User: The target is translation initiation factor 1A from Thermoprotei: MVKKKQEEAPKEIPLPSEGQVICVVTGAMGAEWIKVLCTDSVERVARIPGKFRKRVWIAPGDIVLCVPWDFRADRADVIYRYEKHEKKYLIDKGIVPKELLELAGT

The starting design is an 87-residue minibinder: SEEEEARLQRQVDAVEDQLDAERGPVMSEIRRRERAAQAAGDEALLAELQAQAEATRAQFRPLFDRLSVLTDQLMAVEEENRRRRAQ

Predicted complex (target, then binder):
């Protein structure tokens, strides 16, 4: 009888819902902003909200989930940073095209 | 100047702190409930939650307007200071 394996962490890789977009980090701008290139092909300056600034290091090549500002589409808030295994999943599934990573300089 | 950069950064931080404290939790909860309503096929609740999200965004629009102005100014000052240090 095969013992049931302990389940891995829940499938919690957040995918973009309405009003959200996945972006590749292309650079930093000061302490709290990043430049991103998003899957909708829009370059944005995204702010890193306070709950991320103290706990999460975000660097060029990282993939983040963003919410564009509703009145200024070239700005966004970061709401999630994908871990390495999540990044691999997004690339493998074509959710983040390899071409986007090349354009981001990573 | 460096003093101008620091002053603008503090103003940006204050607006960001207010948004994070006041708007962040409200929007996060609305989006969580939207996902649940959509999964359940509850179109009436989804429409109501979308209206709440819209009202919340409108409520905080003046802070985003201020943040937009302050961050434009800060980025211009950061670029000027960077250029000055390079030459």
């Amino acid at each position: 009888m095969v013992k049931k394996k302990q389940e891995e962490a829940p499938k919690e890789i957040p995918l973009p819902s309405e009003g959200q977009v996945i972006c590749v980090v292309t650079g930093a701008m000061g302490a709290e902003w990043i430049k991103v290139l998003c899957t909708d092909s829009v370059e944005r300056v995204a702010r890193i909200p306070g709950k991320f600034r103290k706990r999460v290091w975000i660097a060029p090549g990282d993939i983040v989930l963003c919410v564009p500002w509703d009145f200024r589409a070239d700005r966004a808030d970061v709401i999630y940073r994908y871990e390495k295994h999540e990044k691999k999943y997004l690339i493998d599934k074509g959710i983040v095209p390899k071409e986007l990573l090349e354009l981001a300089g990573t | 100047s460096e003093e101008e950069e620091a002053r603008l950064q503090r103003q940006v931080d204050a607006v960001e702190d207010q948004l994070d404290a006041e708007r962040g939790p409200v929007m996060s909860e609305i989006r969580r409930r939207e996902r649940a309503a959509q999964a359940a096929g509850d179109e009436a609740l989804l429409a109501e939650l979308q209206a709440q999200a819209e009202a919340t965004r409108a409520q905080f629009r003046p802070l985003f307007d201020r943040l937009s102005v302050l961050t434009d100014q800060l980025m211009a000052v950061e670029e000027e200071n960077r250029r000055r240090r390079a030459q």

How does it sit on the target?

Model: It uses two helices. On the first, Glu16 and Asp17 form salt bridges with target Arg53, and Asp20 pairs with target Arg47. On the second, Arg61, Phe64, Leu67, Thr71 and Met75 cover a surface that includes the target's Phe71, Trp69, Trp33 and Met29, while binder Asp72 pairs with target Arg72 and Arg75. All structures and effects on binding described here are computed predictions, not laboratory measurements.

User: What happens in the first round, with A51E and T71V?

Model: The pair ranks worse than the start, which remains the working design. Both sit on the second helix, where Ala51 has no stable target contact and Thr71 lies against target Trp33 and hydrogen-bonds to target Arg75. Valine lacks the hydroxyl for that bond, but the variant cannot be placed reliably, so the cause is uncertain.

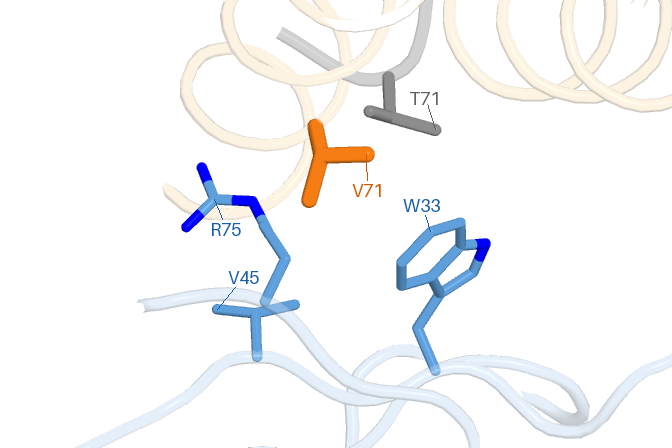
T71V with target Trp33, Val45 and Arg75, showing the old side chain in gray, the new one in orange and target residues in blue. Throughout, dashed lines are the polar contacts of just the one model drawn; only those that persist from model to model count as bonds in the text.

User: What about D72E and E78N?

Model: Together they are expected to hurt. On the second helix, Asp72 bridges target Arg72 and Arg75, while Glu78 only grazes target Gly30. The longer glutamate might fit the arginines less well, though there is no dependable structure to confirm it.

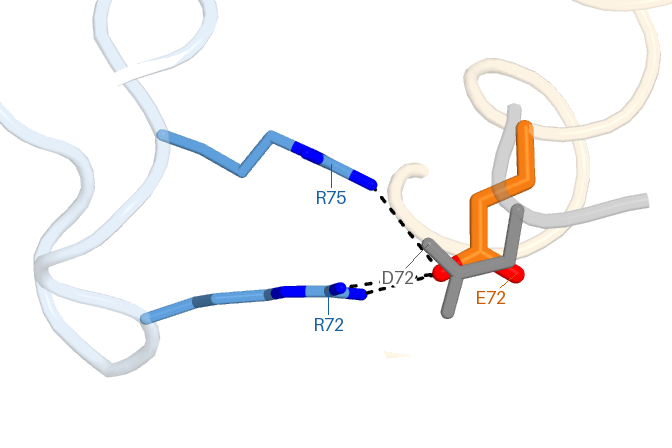
D72E with target Arg72 and Arg75.

User: And D65Q alone?

Model: It is computed to be strongly favorable and enters the working design. Asp65, on the second helix, hardly reaches target Phe71, whereas glutamine rests against the ring. A longer, neutral side chain probably suits that aromatic surface better than a short, charged one. Binder Leu67 also gains contact with target Trp33.

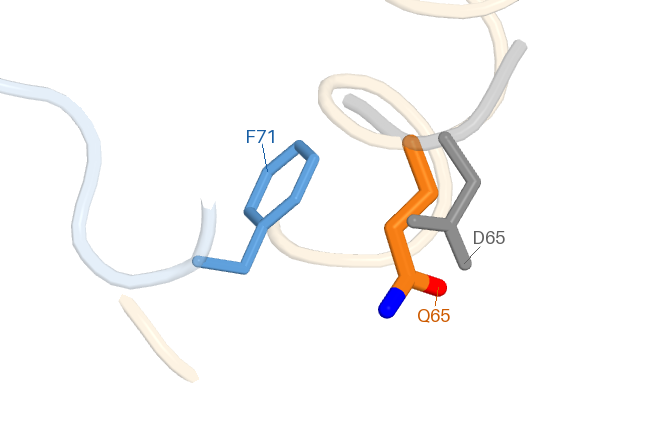
D65Q beside target Phe71.

User: How do Q9Y and E16Y fare?

Model: They rank far worse than the working design. Both lie on the first helix, where Gln9 makes no lasting contact and Glu16 now hydrogen-bonds to target Trp33 and leans on target Arg47. A bulky ring may not fit there, but the variant's placement is unresolved and either tyrosine could be responsible.

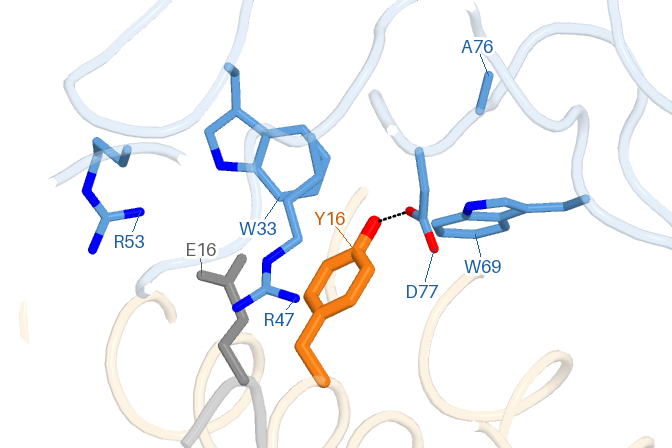
E16Y with target Trp33, Arg47, Arg53, Trp69, Ala76 and Asp77.

User: What does E16Q do?

Model: Its predicted effect is about neutral, so the working design keeps Glu16. Glutamine still lies against target Arg47, and trades the hydrogen bond to target Trp33 for bonds to target Glu32 and Arg47. This suggests that the negative charge is dispensable if length and hydrogen bonding are preserved.

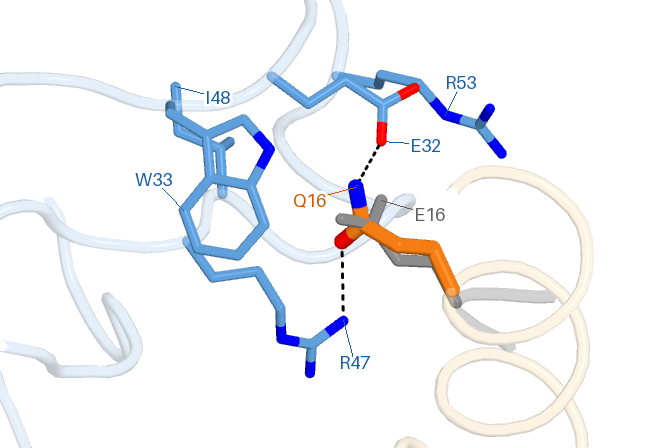
E16Q with target Glu32, Trp33, Arg47, Ile48 and Arg53.

User: And R61M?

Model: This substitution is expected to hurt greatly. Arg61, on the second helix, forms a salt bridge with target Asp70 and lies along target Phe71. Methionine touches both but has no charge to offer the aspartate, so the lost salt bridge is the likely cost.

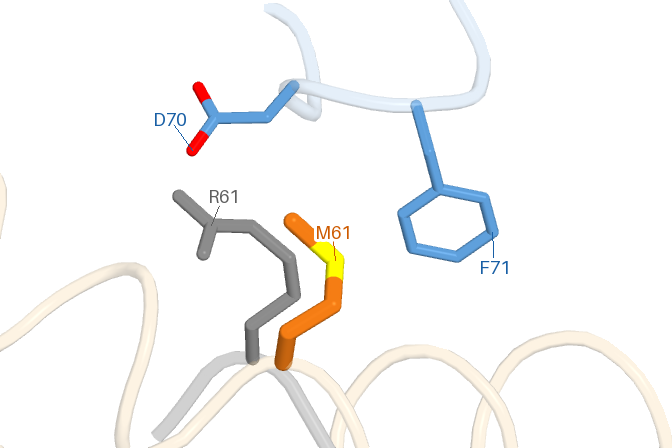
R61M beside target Asp70 and Phe71.

User: What comes of E16A with E34R?

Model: The predicted effect is strongly negative. Ala16 gives up the hydrogen bond to target Trp33 and scarcely reaches target Arg47. Farther along the first helix, Arg34 just brushes target Glu18, where the original glutamate has no stable partner. Binder Leu67 also leaves target Trp33. Shortening Glu16 is a plausible cause, though this round does not isolate it.

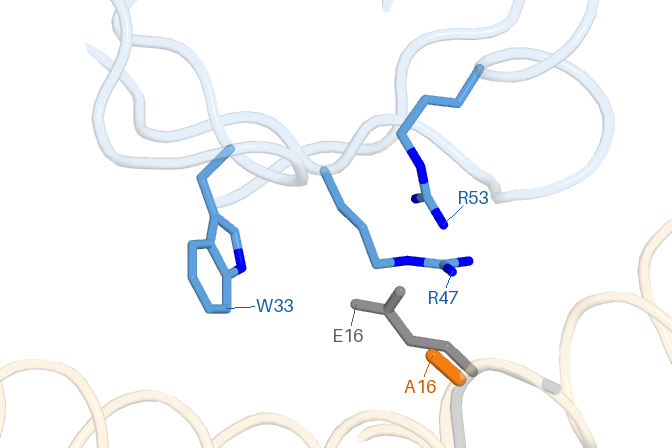
E16A with target Trp33, Arg47 and Arg53.

User: How about E16P and S68N?

Model: They are computed to be highly unfavorable, and no trustworthy bound arrangement emerges. Proline cannot reproduce Glu16's hydrogen bond and tends to disrupt helices. On the second helix, Ser68 fits against target Phe71 and hydrogen-bonds to target Arg72, a spot that asparagine might crowd. Both explanations are inferences from general chemistry.

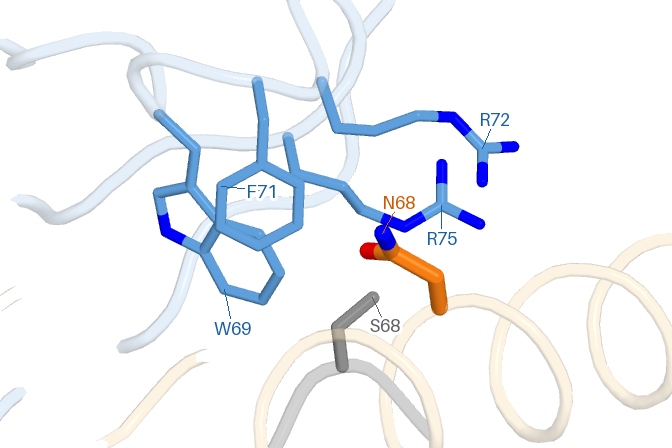
S68N with target Trp69, Phe71, Arg72 and Arg75.

User: And E16D with L67E?

Model: That variant ranks far worse. Both new acids form salt bridges with target Arg47, but Asp16 loses the hydrogen bond to target Trp33 and sits near the like-charged target Glu32. Binder Leu67 touches target Trp33 and Trp69, while glutamate keeps only the former. Repulsion and a charge in an aromatic patch may outweigh the new pairings.

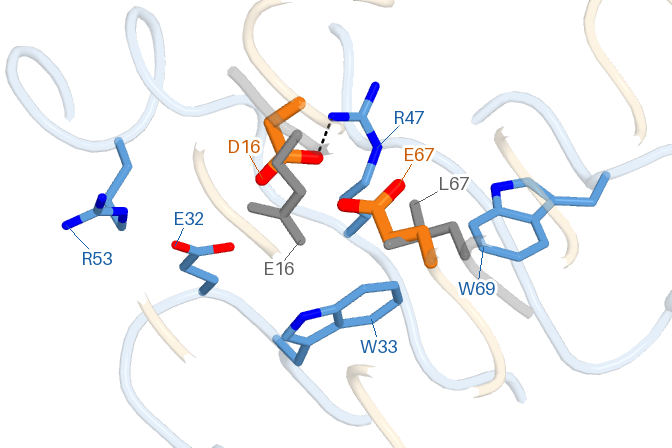
E16D and L67E with target Glu32, Trp33, Arg47, Arg53 and Trp69.

User: What is the outcome for Q9R and F64W?

Model: They are expected to hurt considerably. Arg9 gives a previously idle position a salt bridge to target Glu32. On the second helix, Trp64 keeps the phenylalanine's contacts with target Trp69 and Phe71 but loses target Asp77. Binder Met75 gains target Val45, while binder Asp20 and Leu67 release target Gly50 and Trp33, respectively. The larger ring may shift how the helices sit, although Arg9 could contribute.

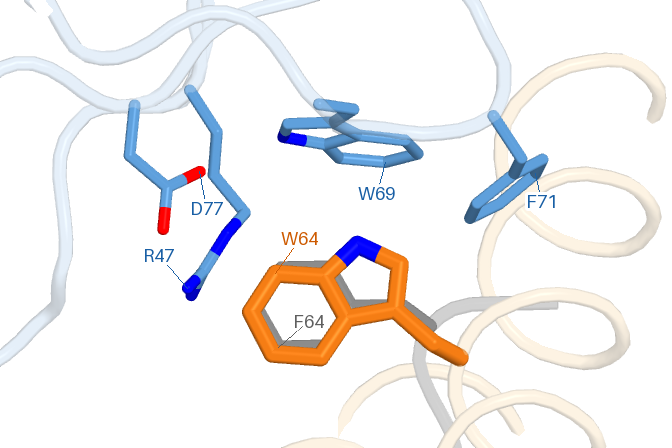
F64W with target Arg47, Trp69, Phe71 and Asp77.

User: What about M75F and E78R?

Model: The pair ranks far better, and both join the working design. Toward the end of the second helix, Met75 by this stage touches only target Met29, whereas phenylalanine spans the target's Met29, Trp33 and Val45. Arg78 hydrogen-bonds to the backbone of target Met29, where glutamate has no consistent contact. The ring probably fills this hydrophobic patch while arginine secures its edge, but their shares cannot be separated.

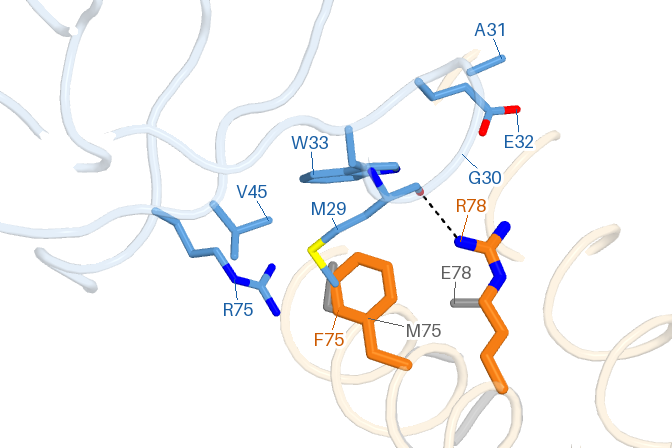
M75F and E78R with target residues including Met29, Trp33, Val45 and Arg75.

User: How do R23Q and R35F compare?

Model: They are expected to help, and both are carried forward. On the first helix, Arg23 pairs with target Asp77 but sits near the positive target Arg47; glutamine sheds both the salt bridge and the repulsion. Binder Arg35 only skims target Pro14, while phenylalanine settles against the target's Pro14, Leu65, Ile79 and Tyr80. Nearby, binder Glu34 gains a hydrogen bond to target Gln20, and binder Gln38 one to the backbone of target Leu15. Covering another hydrophobic patch is a plausible benefit, though neither substitution appears alone.

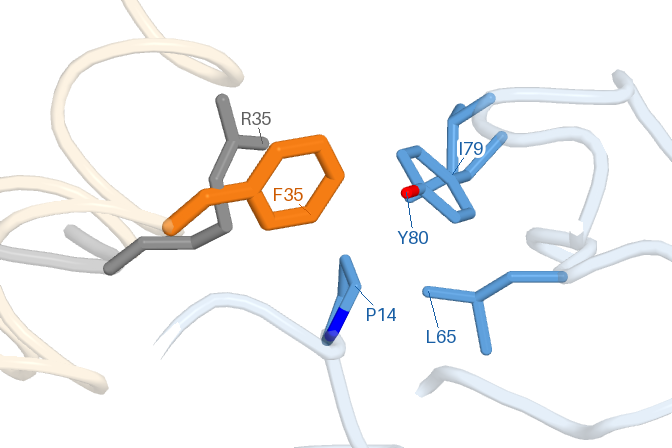
R35F with target Pro14, Leu65, Ile79 and Tyr80.

User: And D20Y with F35L?

Model: The predicted effect is negative. Binder Asp20 hydrogen-bonds to the backbone of target Gly50 and now pairs with target Arg53; tyrosine replaces these polar links with packing against target Gly50 and Lys51. Binder Leu35 retains only target Pro14, so it seems too small to span the patch. Either loss could matter.

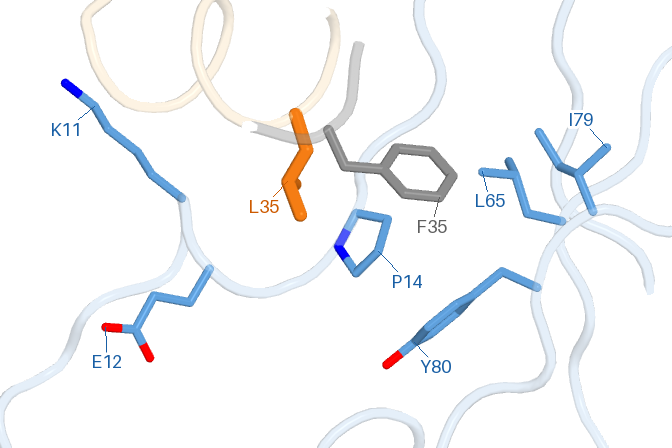
F35L with target Lys11, Glu12, Pro14, Leu65, Ile79 and Tyr80.

User: What do Q65Y and T71E do?

Model: They are computed to be unfavorable. Tyr65 rests on target Phe71, as glutamine does. Binder Glu71 stays against target Trp33 and hydrogen-bonds to it, but drops threonine's bond to target Arg75. Binder Phe75 also loses target Trp33 and Val45, and binder Arg78 loses its backbone bond, suggesting that the longer, charged side chain unsettles this end of the helix.

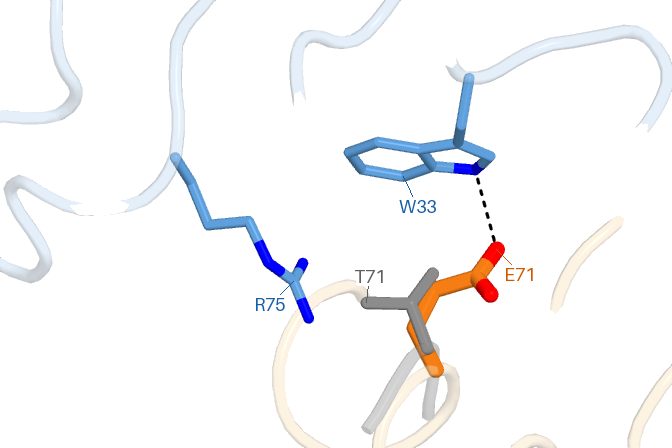
T71E beside target Trp33 and Arg75.

User: How about V12Y and A39E?

Model: They rank far worse. Neither original first-helix residue has a regular target partner. Tyr12 reaches target Glu32 and Trp33, hydrogen-bonding to the latter, and binder Glu39 meets target Lys11. Meanwhile, binder Asp20 and Glu34 lose their hydrogen bonds to target Gly50 and Gln20. The helix may be displaced, but the contacts do not clearly explain so large a drop.

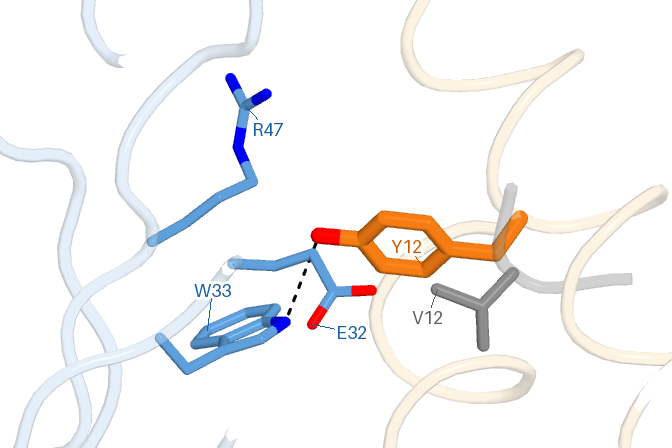
V12Y with target Glu32, Trp33 and Arg47.

User: And R61N with T71L?

Model: This pair is expected to hurt, leaving the working design unchanged. Asn61 hydrogen-bonds to target Asp70 but forfeits the salt bridge and the contact with target Phe71. Binder Leu71 still touches target Trp33 but cannot bond to target Arg75. Binder Arg57 picks up a salt bridge to target Asp70, apparently without making up for those losses.

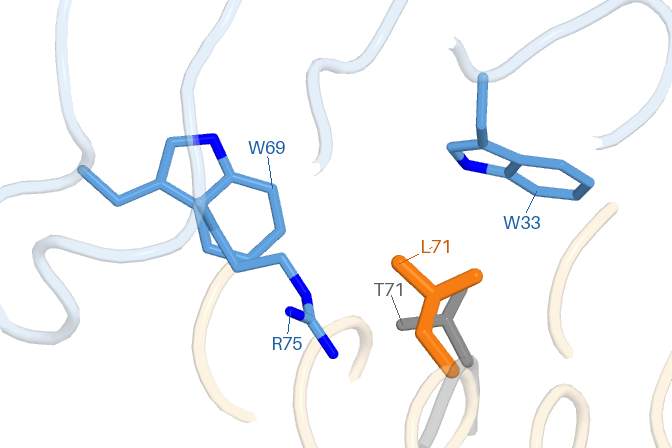
T71L with target Trp33, Trp69 and Arg75.

User: Which design ranks best overall?

Model: The one carrying R23Q, R35F, D65Q, M75F and E78R, which ranks far better than the start and has a confidently predicted interface: SEEEEARLQRQVDAVEDQLDAEQGPVMSEIRRREFAAQAAGDEALLAELQAQAEATRAQFRPLFQRLSVLTDQLFAVREENRRRRAQ

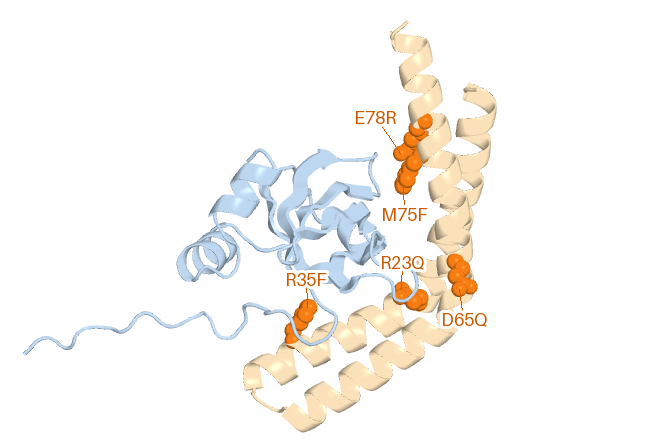
The whole final complex, with the target in pale blue, the binder in pale orange and side chains that differ from the start as orange spheres.

User: What does this target want from a binder?

Model: The predictions favor aromatic cover on two hydrophobic patches: binder Phe35 on the target's Pro14, Leu65, Ile79 and Tyr80, and binder Phe75 on the target's Met29, Trp33 and Val45. Each comes with a partner substitution, neutral Gln23 near target Arg47 in one case and backbone-binding Arg78 in the other.

Between the patches, the clearest preferences are for a positive Arg61 facing target Asp70 and a neutral Gln65 against target Phe71. Paired substitutions suggest keeping the binder's hydrophobic Phe64 and Leu67 on the aromatic surface, the small hydroxyls of its Ser68 and Thr71 by the target's arginines, and its Asp20 and Asp72 in their salt bridges. Binder position 16 accepts glutamate or glutamine.

The predictions disfavor removing the charge at binder position 61. Less certainly, since these changes come in pairs, they disfavor a shorter residue, a bulky ring or proline at 16, an acid at 67, a larger ring at 64, a smaller side chain at 35, and new contacts gained at the expense of existing hydrogen bonds.